Designing a minibinder against a Spiroplasma carrier domain-containing protein

The target is a carrier domain-containing protein from Spiroplasma, possibly just one domain of it.

Target sequence: MNIMEELKKVLKQRGISKTVDLNTNFKDLGLDSLDLMDLVILAEEKLSIRIPDDKLTEIKTLNDLVKIIDNLKK

Starting binder sequence: NPAARNRPVTAAELRRLLDRVFARLRAEVRPAHRDEFDRTFSRIADRLLEIVAAIAAAPELSPATQRRLQERYILMFIAEMRELRDRLQ

The predicted pose of the binder on its target:
């Protein structure tokens, strides 16, 4: 499963433009914190992982989420 | 209370939390920006109330899982409202 492609699909469903790179801040894409939690829960479900609560407020960009996921899968 | 951790957040509990968070943050918002803070807080709080209710109604989730997920959404909501207060000081 390519988590980047799944995340991009969710962003497109929310009406986000195709200009999404790893370092674009979620707030600059028009996503609020509740949208971010939807993405986090999707990632946790697809990858069978749990992101610790103390990491949630650190996620500002897609790259932040990907890095946390990579560390949890090691 | 351990039993409270094993049941979902109720609408009444959440509304009381939202009232306290609103009052505390609003006091630090510049008066000229309070209308904007009030509108944004209300809009996102309404979404949060809908999400918390939907989690509690999900038959496939245990009460403990419902509680955990609700608390994650509440955490992110509070963090965003604190950032909004900081922008509107």
């Amino acid at each position: 499963m390519n988590i980047m492609e799944e995340l991009k699909k969710v962003l497109k469903q929310r009406g986000i433009s195709k200009t999404v790179d790893l370092n674009t801040n979620f707030k600059d894409l028009g996503l609020d914190s509740l949208d971010l939690m939807d993405l986090v829960i999707l990632a946790e479900e697809k990858l069978s992982i749990r992101i610790p609560d103390d990491k949630l407020t650190e996620i500002k960009t897609l790259n932040d989420l990907v890095k946390i996921i990579d560390n949890l899968k090691k | 209370n351990p039993a409270a951790r094993n049941r979902p957040v109720t609408a009444a509990e959440l509304r009381r939390l939202l009232d306290r968070v609103f009052a505390r943050l609003r006091a630090e918002v510049r008066p000229a920006h309070r209308d904007e803070f009030d509108r944004t807080f209300s809009r996102i709080a309404d979404r949060l109330l809908e999400i918390v209710a939907a989690i509690a109604a999900a038959p496939e989730l245990s009460p403990a899982t419902q509680r955990r997920l609700q608390e994650r959404y509440i955490l992110m909501f509070i963090a965003e409202m604190r950032e909004l207060r900081d922008r509107l000081q």

All structures and binding outcomes here are computed predictions, not measurements.

The first candidate carries the binder substitutions Arg47→Lys and Leu69→Arg. In helix 3, Arg47 forms salt bridges with target Asp32 and Asp35 and rests on Leu34; in helix 4, Leu69 grazes target Ile41. Relative to the start, predicted binding improves, and this becomes the parent sequence. Lys47 keeps the salt bridges but leaves Leu34, and binder Arg72 loses contact with target Leu56. Arg69 lies against target Ile41 and pairs with Glu45. Its long stem and charged tip probably suit a hydrophobic spot beside an acid, though neither substitution is tested alone.

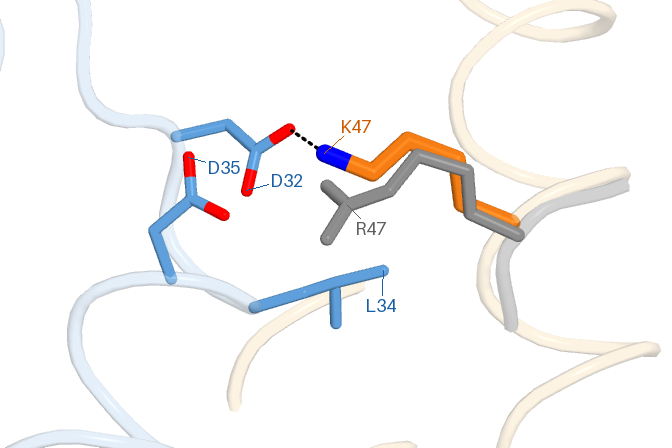
Arg47→Lys near target Asp32, Leu34 and Asp35, with the old side chain gray, the new orange and target residues blue. These views use one predicted model apiece and draw its polar contacts as dashes; the discussion ignores those that don't recur across predictions.

The next candidate combines Glu50→Gly, Arg68→Glu, Glu80→Gln and Glu83→Asp. Glu50 has no stable target contact, and Arg68 sits near the like-charged target Arg50. Further along helix 4, Glu80 hydrogen-bonds to the side chain and backbone of target Ser33, while Glu83 pairs with target Lys27 and Lys60. This variant is predicted to bind far worse, so the parent sequence stays. No reliable pose emerges; glycine may loosen helix 3, and the shorter aspartate may miss the lysines.

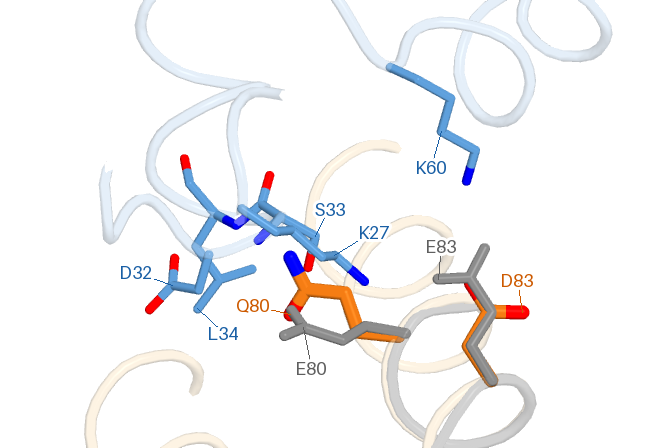
Glu80→Gln and Glu83→Asp on the parent's pose, near target Lys27, Ser33 and Lys60.

Leu48→Met, Arg68→Trp, Glu80→Ile and Glu83→Trp alter the same helix 4 charges, plus a leucine touching target Leu34. Against the parent sequence, the candidate ranks far lower for predicted binding and is dropped. Its placement is uncertain, but hydrophobic side chains probably serve target Ser33 and the lysines poorly.

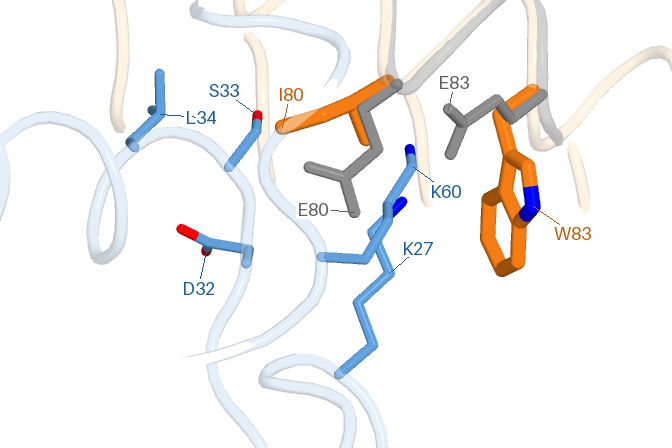
Glu80→Ile and Glu83→Trp on the parent's pose, near target Lys27, Ser33 and Lys60.

Met76→Asp comes with Glu80→Asn. Met76, in helix 4, nestles against target Ser33, Leu36, Met37 and Leu56 and, like Glu80, hydrogen-bonds to Ser33, here through backbone. The pair sharply reduces predicted binding and is discarded. There is no dependable structure, though burying a charge in that hydrophobic patch is likely costly.

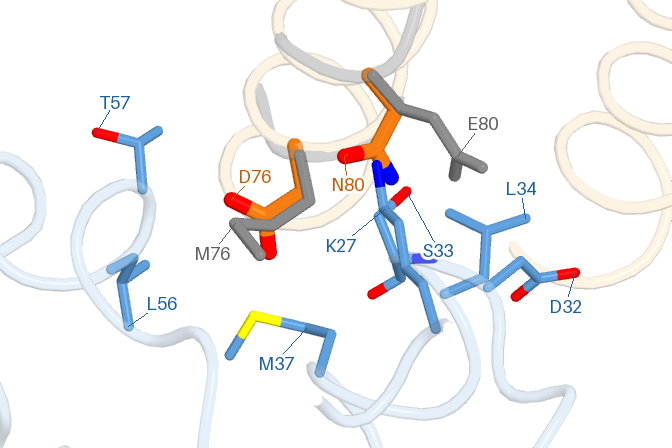
Met76→Asp and Glu80→Asn on the parent's pose, near target Ser33, Met37 and Leu56.

Another candidate joins Arg68→Trp, Leu75→Ser, Ala79→Tyr and Glu80→Ala. Leu75 leans on target Asp53, and Ala79 brushes target Thr57. Predicted binding deteriorates greatly, and the parent sequence stands. The pose is unresolved. Alanine cannot supply Glu80's side-chain hydrogen bonds, and tyrosine may crowd Thr57.

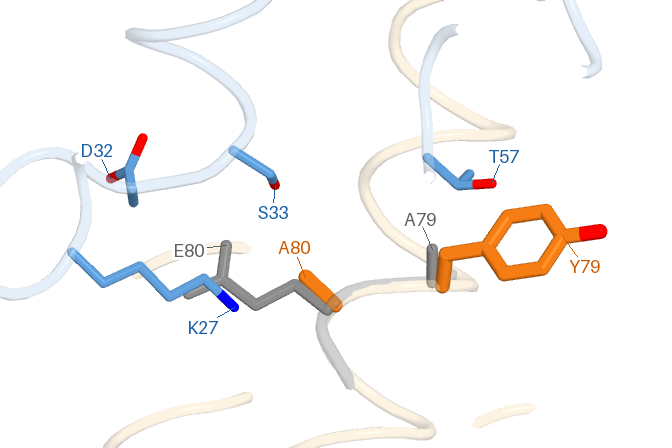
Glu80→Ala and Ala79→Tyr on the parent's pose, near target Ser33 and Thr57.

Arg69→Glu and Met76→Leu change the partners of target Glu45 and the patch around Met37. The candidate is expected to bind far worse and is set aside. No trustworthy pose results, but Glu45 may repel the new glutamate, and branched leucine may fit less well than flexible methionine.

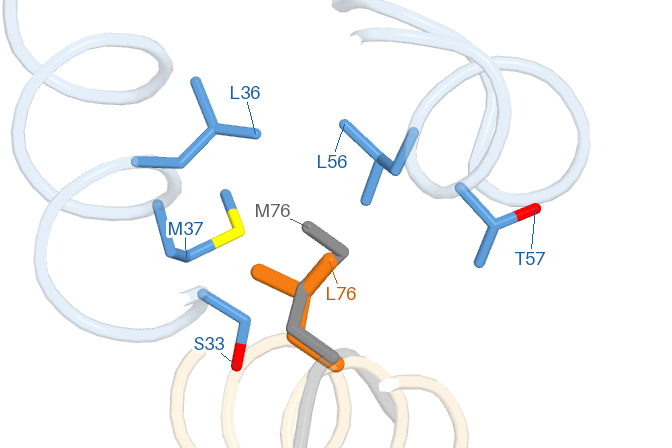
Met76→Leu on the parent's pose, near target Leu36, Met37 and Leu56.

Next come Ile44→Phe, Leu48→Trp, Tyr73→Phe and Glu80→Gln. Ile44 and Leu48 touch target Leu34 from helix 3. Tyr73, in helix 4, covers target Leu34, Met37 and Ile41 and hydrogen-bonds to Asp38. The candidate ranks far below the parent sequence in predicted binding and is not kept. Its contacts are uncertain; larger rings may overfill the space around Leu34, and phenylalanine lacks the hydroxyl for Asp38.

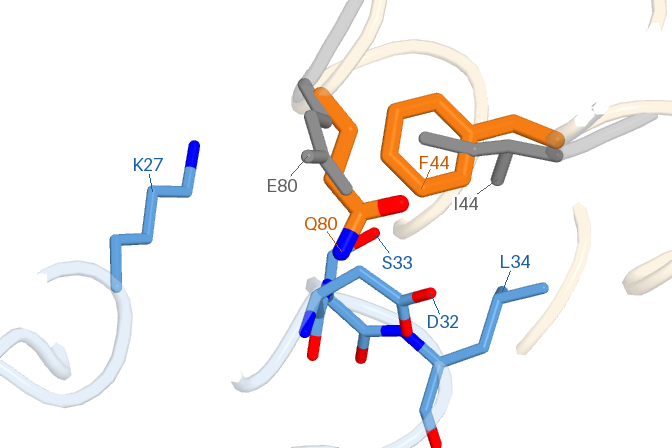
Glu80→Gln and Ile44→Phe on the parent's pose, near target Asp32, Ser33 and Leu34.

Lys47→Gln and Phe77→Ile replace the partner of target Asp32 and Asp35 and a ring that skims target Ser33 and Leu34. Together they greatly reduce modelled binding and are dropped. The binder adopts another pose, where neither new residue holds a target contact. The charge may have anchored helix 3, or Phe77 may support the binder's own packing.

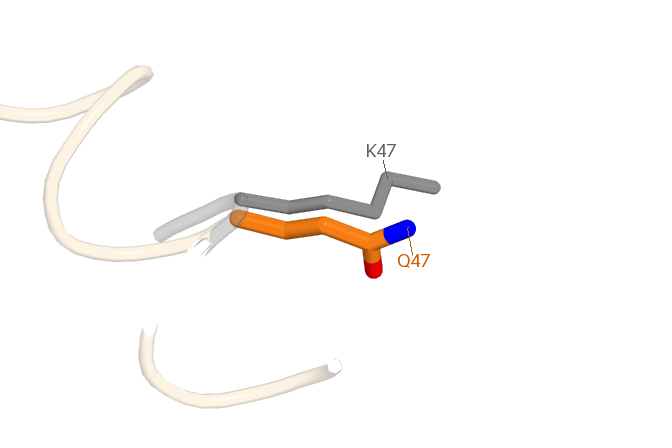
Lys47→Gln, with the parent overlaid on the candidate's pose.

Lys47→Arg, Arg69→His, Tyr73→Trp and Phe77→Ser involve the partners of target Asp32, Asp35, Glu45 and Asp38, along with that same ring. Predicted binding falls steeply, leaving the parent sequence in place. No clear pose forms. Arg47 makes its salt bridges in the starting design, so the altered aromatics are likelier causes.

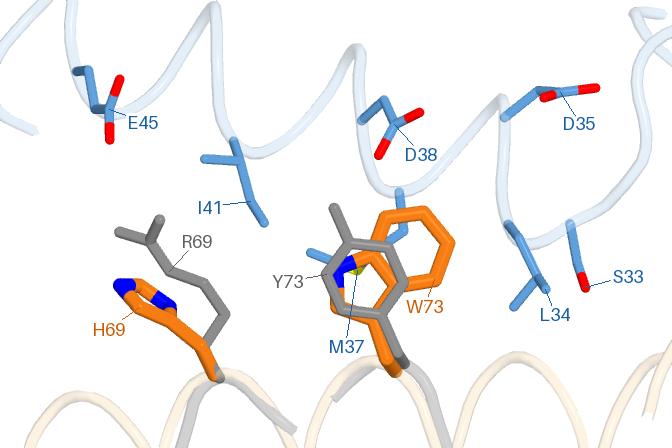
Tyr73→Trp and Arg69→His on the parent's pose, near target Asp38, Ile41 and Glu45.

A further candidate has Lys47→Arg, Arg69→Leu, Arg72→Glu and Glu80→Trp. Arg72, in helix 4, lies on target Met37, pairs with Glu44 and Asp53, and hydrogen-bonds to the backbone of target Ile51. The variant is predicted to bind much worse and is discarded. It docks differently, with no substituted residue steadily engaged. Positions 47 and 69 merely revert, which points toward the charge reversal at 72 or the bulk at 80.

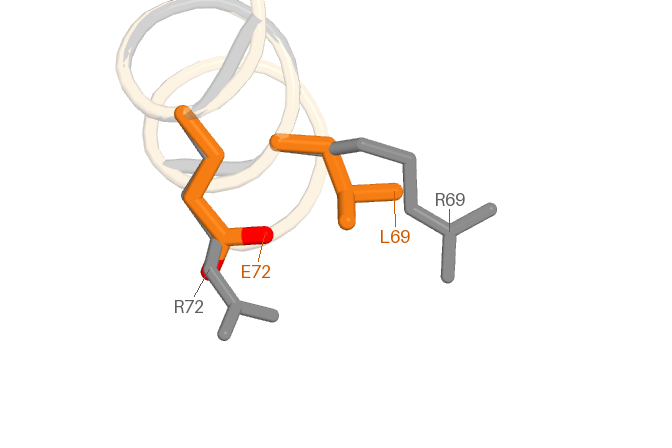
Arg72→Glu and Arg69→Leu, with the parent overlaid on the candidate's pose.

Arg69→Phe, Tyr73→Leu, Leu75→His and Glu83→Trp change residues that meet target Glu45, Asp38, Asp53 and the lysines, respectively. The candidate ranks far lower for computed binding, and the parent sequence remains. In a different pose, His75 hydrogen-bonds to target Ser33 and touches Met37, while the other new residues make no lasting contact. The lost polar pairings may have set the original orientation.

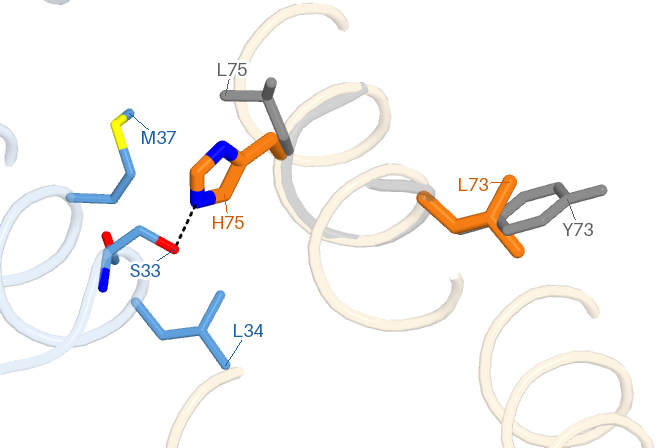
Tyr73→Leu and Leu75→His in the candidate's pose, near target Ser33, Leu34 and Met37.

Lys47→Thr, Ile51→Thr, Arg69→Asn and Arg72→Trp replace basic residues that face target acids, plus binder Ile51, which touches target Leu34. The set strongly reduces predicted binding and is dropped. No pose is convincing, plausibly because neutral side chains cannot maintain the salt bridges.

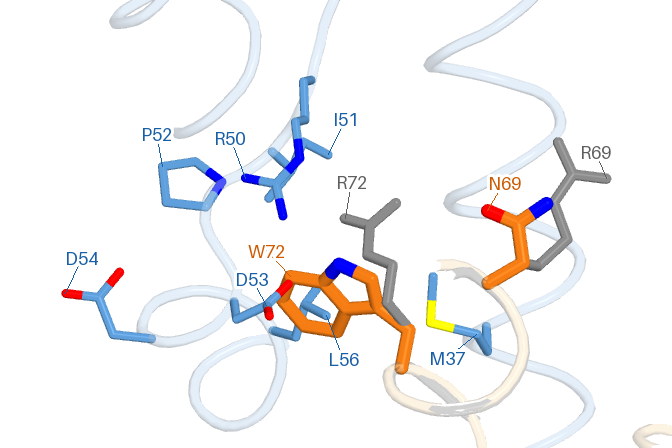
Arg72→Trp and Arg69→Asn on the parent's pose, near target Met37, Arg50 and Asp53.

Tyr73→Asn and Ala79→Gln alter the ring over target Leu34, Met37 and Ile41 and the small residue beside target Thr57. Relative to the parent sequence, which is retained, predicted binding deteriorates sharply. The new contacts are unresolved, but asparagine is probably too small and polar to cover that surface.

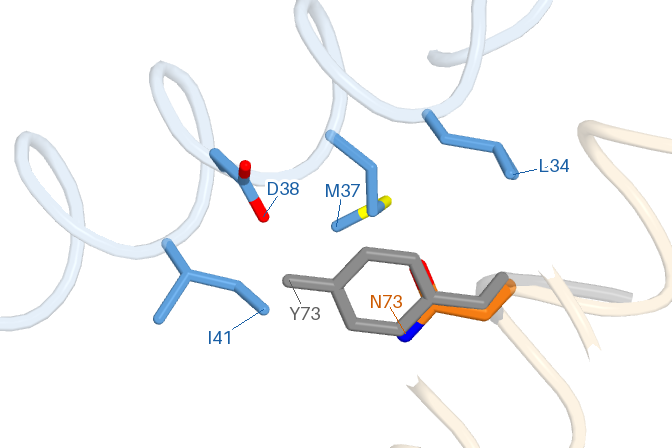
Tyr73→Asn on the parent's pose, near target Leu34, Met37, Asp38 and Ile41.

Ile44→Leu and Arg72→Glu change a neighbor of target Leu34 and the partner of target Glu44 and Asp53. This candidate is expected to bind far worse and is set aside. The pose changes, and neither new residue engages steadily. Since the leucine swap is conservative, repulsion from the target acids is the likelier explanation.

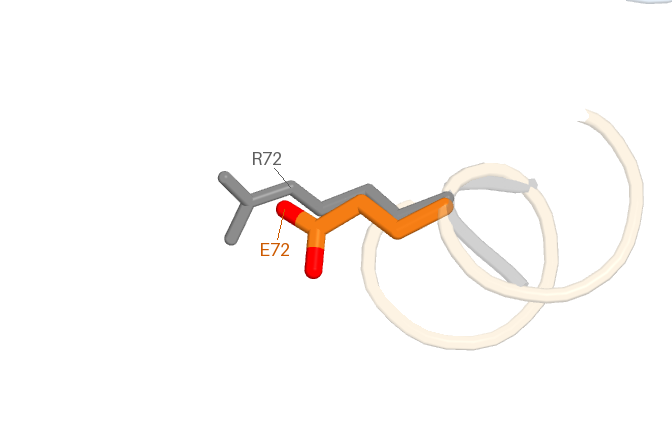
Arg72→Glu, with the parent overlaid on the candidate's pose.

Ile44→Met, Arg72→Phe, Ala79→Thr and Glu83→Asp revisit those sites and the ones facing target Thr57, Lys27 and Lys60. The candidate ranks far beneath the parent sequence for predicted binding and is discarded. Its placement is unreliable. Phenylalanine might cover target Met37 but cannot reproduce arginine's polar bonds.

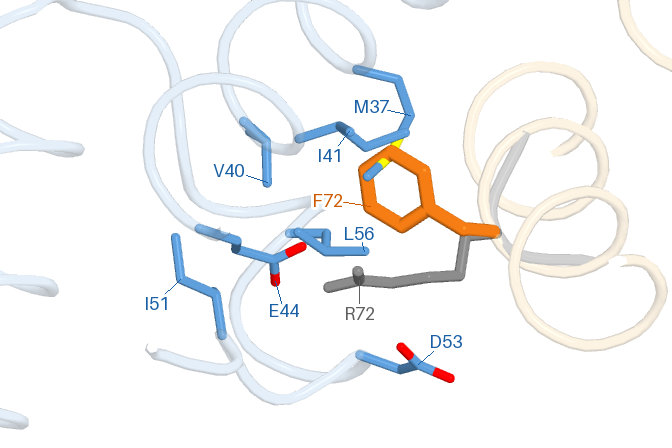
Arg72→Phe on the parent's pose, near target Met37, Glu44 and Asp53.

Ile51→Ala, Arg68→Trp, Arg72→Lys and Tyr73→Met affect residues beside target Leu34, Arg50, Glu44 and Asp38, respectively. They greatly reduce modelled binding and are not kept. No firm pose appears. Lysine may not span the partners that arginine reaches, although reduced packing on Leu34 could matter as much.

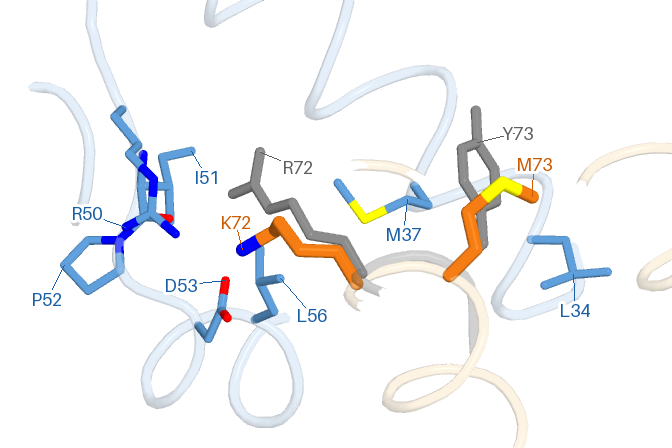
Arg72→Lys and Tyr73→Met on the parent's pose, near target Leu34, Met37 and Asp53.

Another candidate carries Ala11→Arg, Ala57→Gln, Thr65→Gly and Arg87→Glu. The first three positions, in helices 2, 3 and 4, have no stable target contact, while Arg87 in helix 4 sits near the like-charged target Lys27. Predicted binding improves, and all four substitutions are kept. Glu87 now pairs with Lys27, binder Glu83 gives up that pairing, and binder Glu80's charge is no longer close to that of target Asp32. Turning repulsion into attraction is a plausible reason. The other new residues still lack steady contacts, so any contribution from them is unexplained.

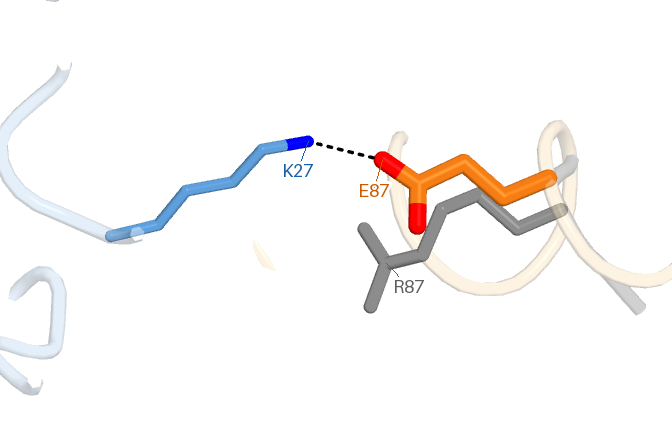
Arg87→Glu beside target Lys27.

This candidate is the best overall and is predicted to bind better than the start, with a confidently modelled interface. It carries Ala11→Arg, Arg47→Lys, Ala57→Gln, Thr65→Gly, Leu69→Arg and Arg87→Glu.

Final binder sequence: NPAARNRPVTRAELRRLLDRVFARLRAEVRPAHRDEFDRTFSRIADKLLEIVAAIAQAPELSPAGQRRRQERYILMFIAEMRELRDELQ

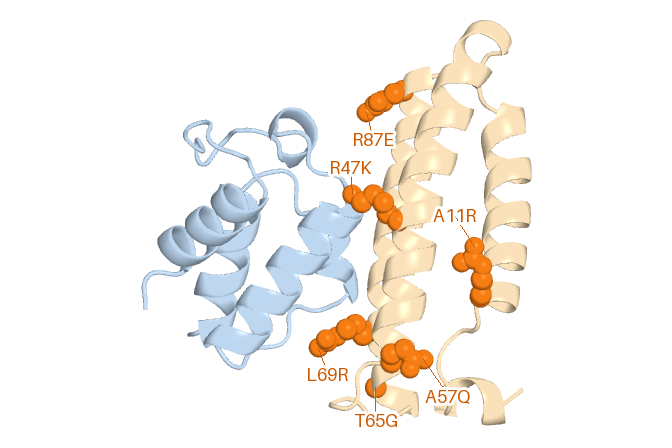
The final complex, with the target pale blue, the binder pale orange and side chains that differ from the start as orange spheres.

The predictions favor a hydrophobic center ringed by matched charges, although each position's preference is inferred from grouped substitutions. Binder Ile44, Leu48 and Ile51 surround target Leu34 with medium-sized aliphatic side chains. Helix 4 carries most of the interface: flexible Met76 fits against target Leu36, Met37 and Leu56, Tyr73 provides a ring and a hydroxyl for target Asp38, and Glu80 hydrogen-bonds to target Ser33.

Around that center, the predictions favor positive binder residues facing target acids: Lys47 for Asp32 and Asp35, Arg69 for Glu45, and Arg72 for Glu44 and Asp53. Binder glutamates at 83 and 87 suit target Lys60 and Lys27. They disfavor combinations that put acids at binder positions 69, 72 or 76, replace Arg72, Tyr73 or Glu80, or add bulk around target Leu34 and Thr57.